Fitting a nanobody to a helical protein surface

How can a binder cover a surface where greasy side chains lie among charged and polar ones? Burying hydrocarbon is generally favourable, but a polar group stripped of water needs a new partner. This is the problem posed by a largely helical site on 4a-hydroxytetrahydrobiopterin dehydratase from Bacteroidia. Every structure here, and every gain, loss or tie, is computed rather than measured.

Target: MNILIDQGWSEIDSKLIKNYVLTNFVEAINFINLIAESAENMDHHPDLKLYNYKNVRITLTTHSSGRITDKDIDLAKQVDQIYESMK

Starting nanobody: QLQLVESGGGLVQAGGSMRLSCAASGTSTSAMHGWHRQAPGKQRELVARISNGLTPYDDSVKGRFTISRDNTKNTVYLQMNSLKVEDTAVYYCAAIVFPKGSGIPVYTYWGQGTQVTVSS

Numbering is sequential along each chain, with no antibody scheme, and residues belong to the binder unless assigned to the target. Each variant is built on and compared with the reference, the best design so far, initially the starting nanobody.

Does Y57E + I96H improve binding to the target?

Prediction: No, it makes binding worse. Ile96 in CDR3 rests against target Ser85, while Tyr57 in CDR2 only grazes target Asn24. Polar histidine may suit that packing poorly, but the variant cannot be placed reliably.

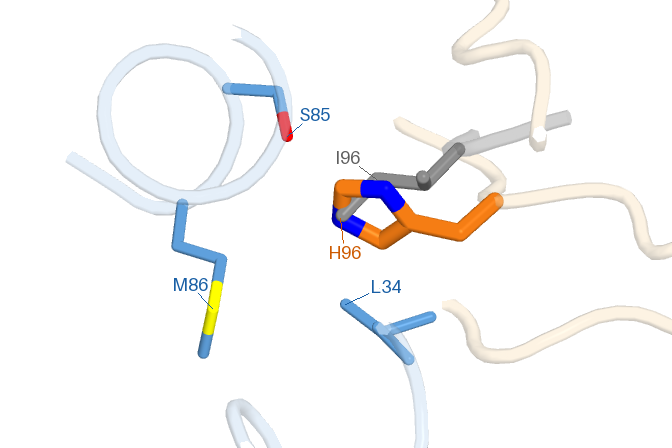
I96H near target Leu34, Ser85 and Met86, with the old side chain gray, the new one orange and target residues blue. Throughout, dashed lines are the polar contacts of just the one model drawn; some don't hold up in repeat predictions, and the text doesn't count them.

What verdict would you give L54D + Y57T + I96L + P105A?

Prediction: Unfavourable; binding falls sharply. Leu54 in CDR2 covers target Val26, Ile29 and Asn30, whereas Tyr57 and Pro105 hardly reach the target. Aspartate beside that hydrocarbon is a plausible cost, though the new contacts are uncertain.

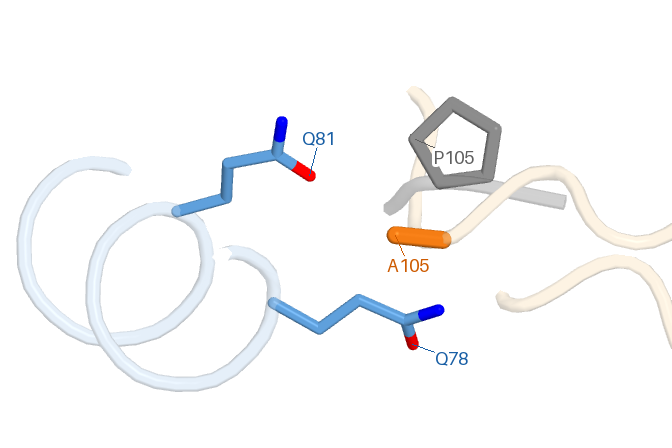
P105A near target Gln78 and Gln81, overlaid on the reference pose.

After G103Y + T108Y, does the nanobody bind more or less avidly?

Prediction: Less avidly, it seems. In CDR3, Gly103 has no lasting target contact and Thr108 just brushes target Ser85. The tyrosines might crowd or reshape the loop, but no dependable complex emerges to explain the loss.

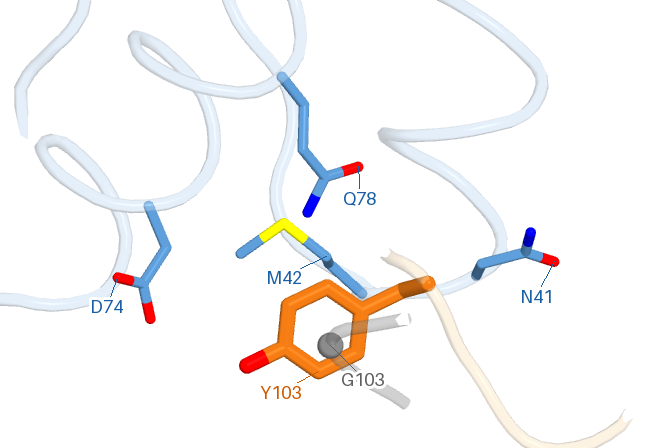
G103Y with target Asn41, Met42, Asp74 and Gln78.

Would L54I + P56D + I96L + I104D make binding worse or better?

Prediction: Far worse. Pro56 in CDR2 lies against target Val26 and Glu27, so aspartate there could be repelled by the glutamate. The variant's placement is unresolved, and the other substitutions may contribute.

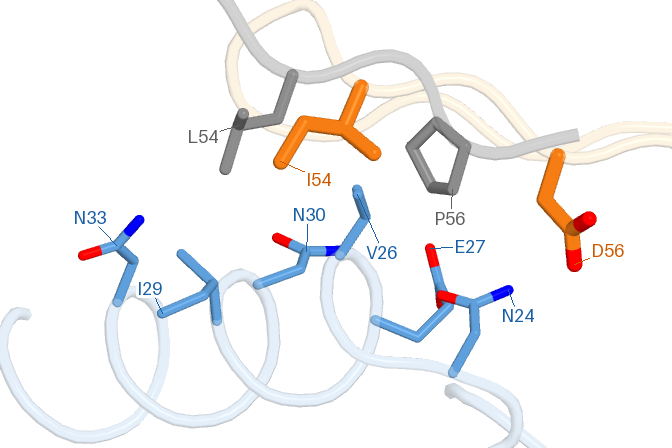
L54I and P56D near target Asn24, Val26, Glu27 and Ile29.

Is P56N + F98I something you would regret ordering?

Prediction: No, binding improves greatly, and this variant becomes the reference. Asn56 gives up proline's contact with target Val26, stays against target Glu27 and hydrogen-bonds to target Asn24. In CDR3, Ile98 keeps phenylalanine's contacts with target Leu34, Glu37 and Ile82 and adds target Ser38.

The smaller side chain may let the loop settle: the Gly101 and Ile104 backbones now hydrogen-bond to target Gln78, and Ser102 meets target Asp74. Leu54, meanwhile, leaves target Asn30. Neither substitution can be credited alone.

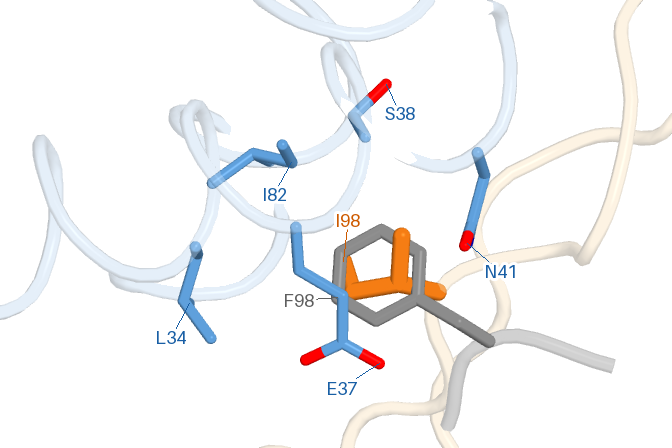
F98I among target Leu34, Glu37, Ser38 and Ile82.

Does S102M + V106T improve binding?

Prediction: No, it weakens binding. Met102 touches target Met42 and Asp74, as serine does. Thr106 keeps a backbone hydrogen bond to target Gln81 but loses valine's packing against target Gln78, Gln81 and Ile82, suggesting that a hydroxyl is a poor substitute for a methyl here. Gly101 also loses its bond to target Gln78.

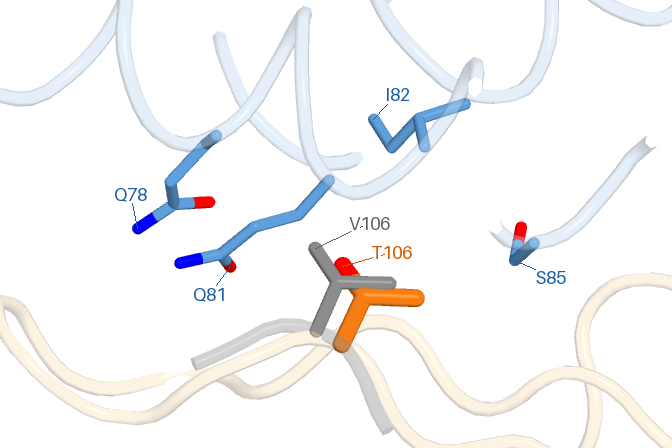
V106T beside target Gln78, Gln81 and Ile82.

How would you judge I96N + S102F?

Prediction: Unfavourable; binding drops steeply. Asn96 trades packing against target Ser85 for a hydrogen bond, Phe102 adds target Lys71 to that position's contacts, and Met32 in CDR1 leaves target Asn30. Perhaps the new bond cannot repay the cost of burying an amide.

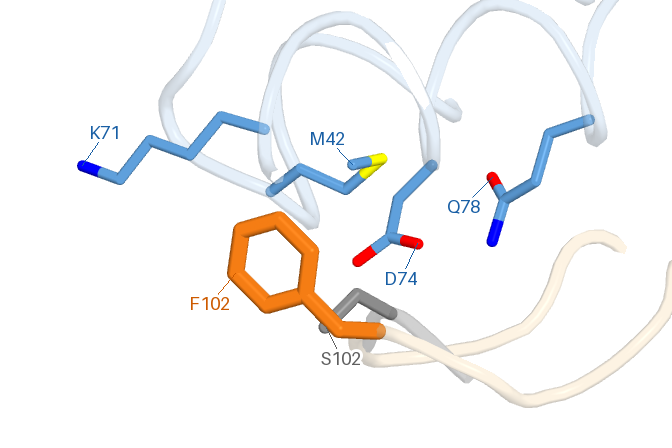
S102F with target Met42, Lys71 and Asp74.

After I98Y + I104T, is binding tighter or looser?

Prediction: Much looser, it seems. Tyr98 hydrogen-bonds to the backbone of target Leu34 but loses target Ile82. The backbone bonds from positions 101 and 104 to target Gln78 vanish, as does Ser102's contact with target Asp74. These are also absent with Phe98, hinting that a ring here displaces the loop, although Thr104 may share responsibility.

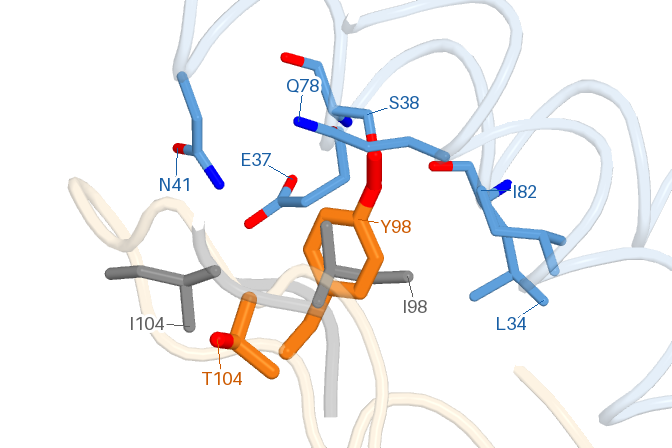
I98Y and I104T with target Leu34, Glu37, Ser38, Gln78 and Ile82.

Hypothetically, would R49M + L54E + G101Q + P105Y make binding worse or better?

Prediction: Much worse, with no trustworthy bound structure. Arg49 in CDR2 forms a salt bridge with target Glu27 and a hydrogen bond to the backbone of target Met86. Methionine can supply neither, and Glu54 would bring charge to target Val26 and Ile29, so both are suspects.

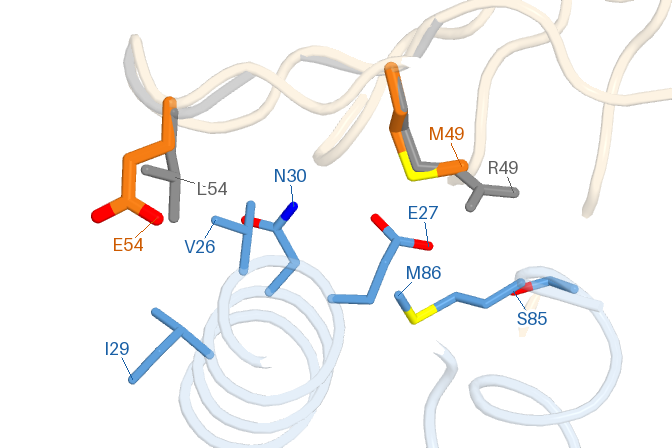
R49M and L54E near target Val26, Glu27, Ile29 and Met86, overlaid on the reference pose.

Would you regret ordering A31R + L54D + I104L + T108N?

Prediction: Probably; binding gets worse. Two marginal positions gain contacts: Arg31 hydrogen-bonds to the backbone of target Asn33, and Asn108 leans on target Ser85. Leu104 retains the backbone bond to target Gln78. Asp54, however, lets go of target Val26 and Ile29, a hydrophobic loss that may outweigh the gains.

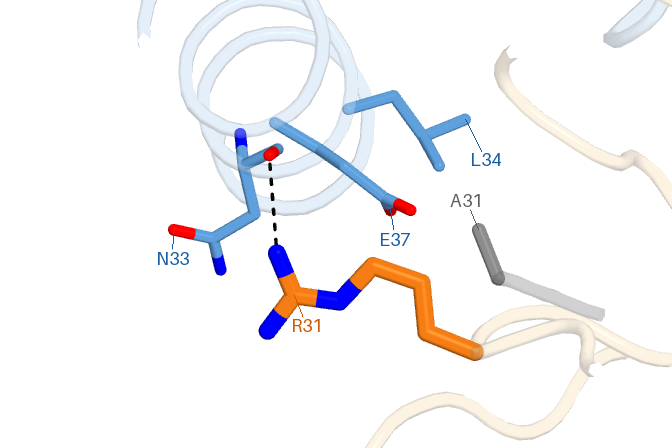
A31R beside target Asn33, Leu34 and Glu37.

Does A31F + R49N + L54K + I96L strengthen binding?

Prediction: No, it makes binding far worse. Short, neutral asparagine cannot reproduce Arg49's salt bridge, and lysine puts charge where Leu54 meets hydrocarbon. Either could matter, but the variant has no reliable placement to inspect.

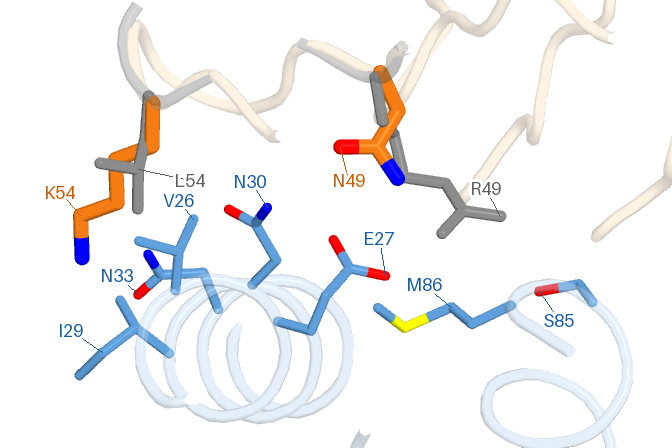
R49N and L54K near target Val26, Glu27, Ile29 and Met86, overlaid on the reference pose.

What is your verdict on S51V + I96L + V106P + T108D?

Prediction: Favourable; binding goes up, and this variant becomes the reference. Where Ser51 only skims target Asn30, Val51 nestles against target Asn30 and Leu34. Leu96 stays on target Ser85, which Asp108 now presses against and hydrogen-bonds to. Pro106 preserves valine's packing but, lacking an amide hydrogen, loses the backbone bond to target Gln81.

Met32 shifts from target Asn30 to target Ser85 and Met86, while Gly101 releases target Gln78 and Ser102 leaves target Met42. Added packing may outweigh these losses, though no substitution is isolated. I96L also appears in three much poorer variants, a warning against judging a substitution by its company.

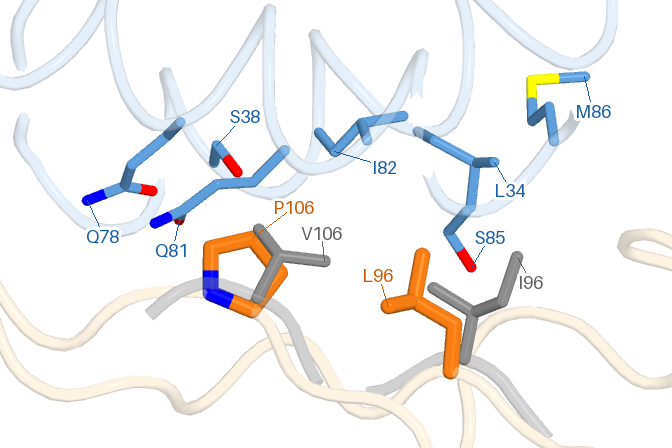
V106P and I96L with target Gln78, Gln81, Ile82 and Ser85.

After R49L + V51M + I98L + P106M, does the nanobody bind more or less avidly?

Prediction: Far less avidly, it seems. Leucine removes Arg49's polar bonding, while the other substitutions reshape side chains already fitted against the helices. The new arrangement is uncertain, but hydrophobicity alone appears insufficient.

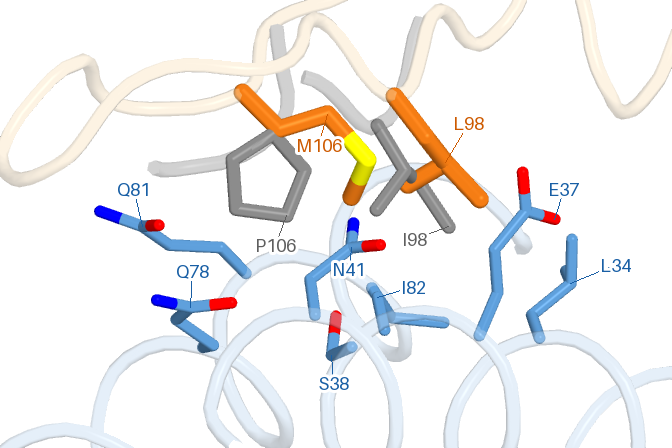
I98L and P106M near target Leu34, Ser38, Gln81 and Ile82, overlaid on the reference pose.

Would A31S + I104E make binding worse or better?

Prediction: Neither, so the reference stays. Ser31 turns alanine's faint contact with target Glu37 into a hydrogen bond, perhaps merely replacing one with water. Position 104 now scarcely reaches target Gln78, with either side chain.

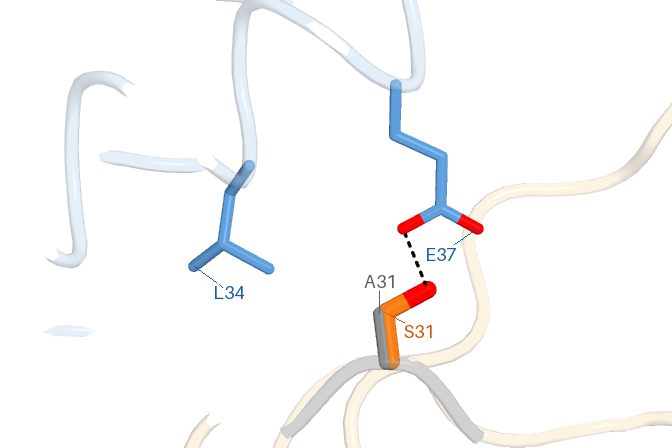
A31S beside target Leu34 and Glu37.

Is H33F + I104E something you would regret ordering?

Prediction: Not really; binding is about unchanged, and the reference stays. Neither histidine nor phenylalanine at 33 in CDR1 steadily engages the target, and Glu104 remains peripheral, which probably explains the tolerance.

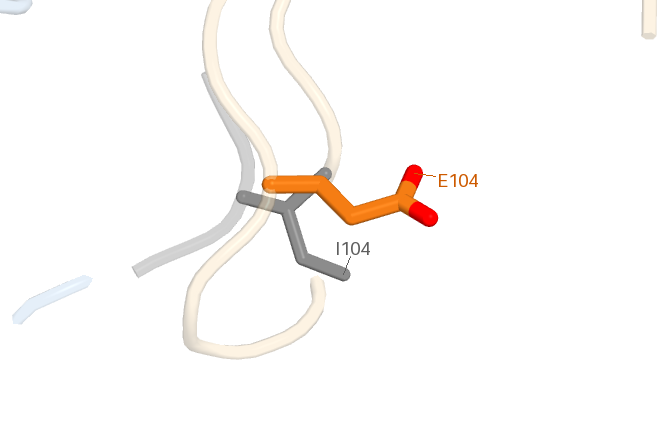
I104E, with no target residue close enough to be drawn.

Does R49Q + L96S + K100N + D108L improve binding?

Prediction: No, binding is far worse. The replaced side chains all engage the target: Arg49 pairs with target Glu27, Lys100 lies on target Asn41, and Leu96 and Asp108 meet target Ser85. Glutamine cannot form the salt bridge, but without a credible bound structure the loss cannot be apportioned.

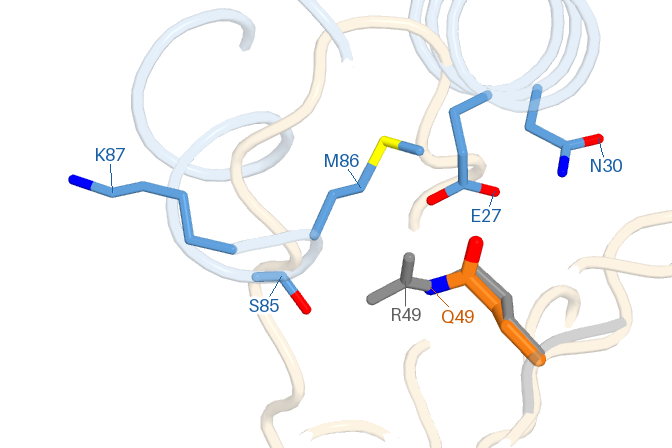
R49Q near target Glu27, Asn30 and Met86, overlaid on the reference pose.

The best design carries S51V + P56N + I96L + F98I + V106P + T108D. It is predicted to bind far better than the start, with a confidently modelled interface.

Its sequence: QLQLVESGGGLVQAGGSMRLSCAASGTSTSAMHGWHRQAPGKQRELVARIVNGLTNYDDSVKGRFTISRDNTKNTVYLQMNSLKVEDTAVYYCAALVIPKGSGIPPYDYWGQGTQVTVSS

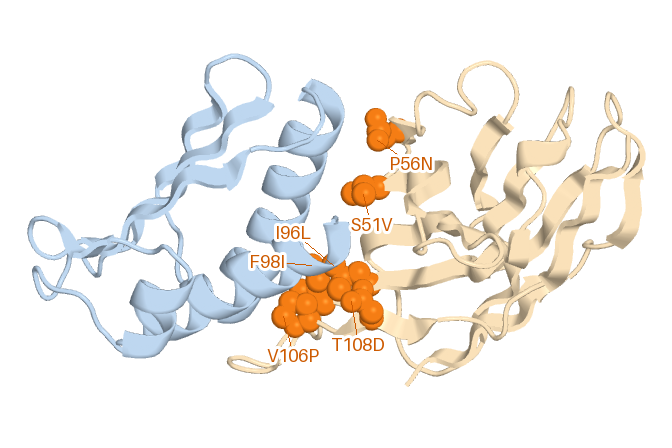
The whole complex, with the target pale blue, the binder pale orange and substituted side chains as orange spheres.

For this target, the predictions favour aliphatic packing along the helices: Leu54 on target Val26 and Ile29, Val51 and Met32 around target Leu34, Ile98 against target Leu34, Glu37 and Ser38, Leu96 on target Ser85, and proline or valine at 106 against target Gln78, Gln81 and Ile82. They also favour matched polar partners: Arg49 for target Glu27 and the target Met86 backbone, Asn56 for target Asn24, and Asp108 for target Ser85. The Pro99 backbone and Lys100 engage target Asn41.

The predictions argue against replacing Arg49, or placing charge at 54, an aromatic ring at 98, or polar side chains at 96 and 106. Changes at 31, 33 and 104 bring no predicted gain. Because every variant combines substitutions, each of these preferences remains an inference.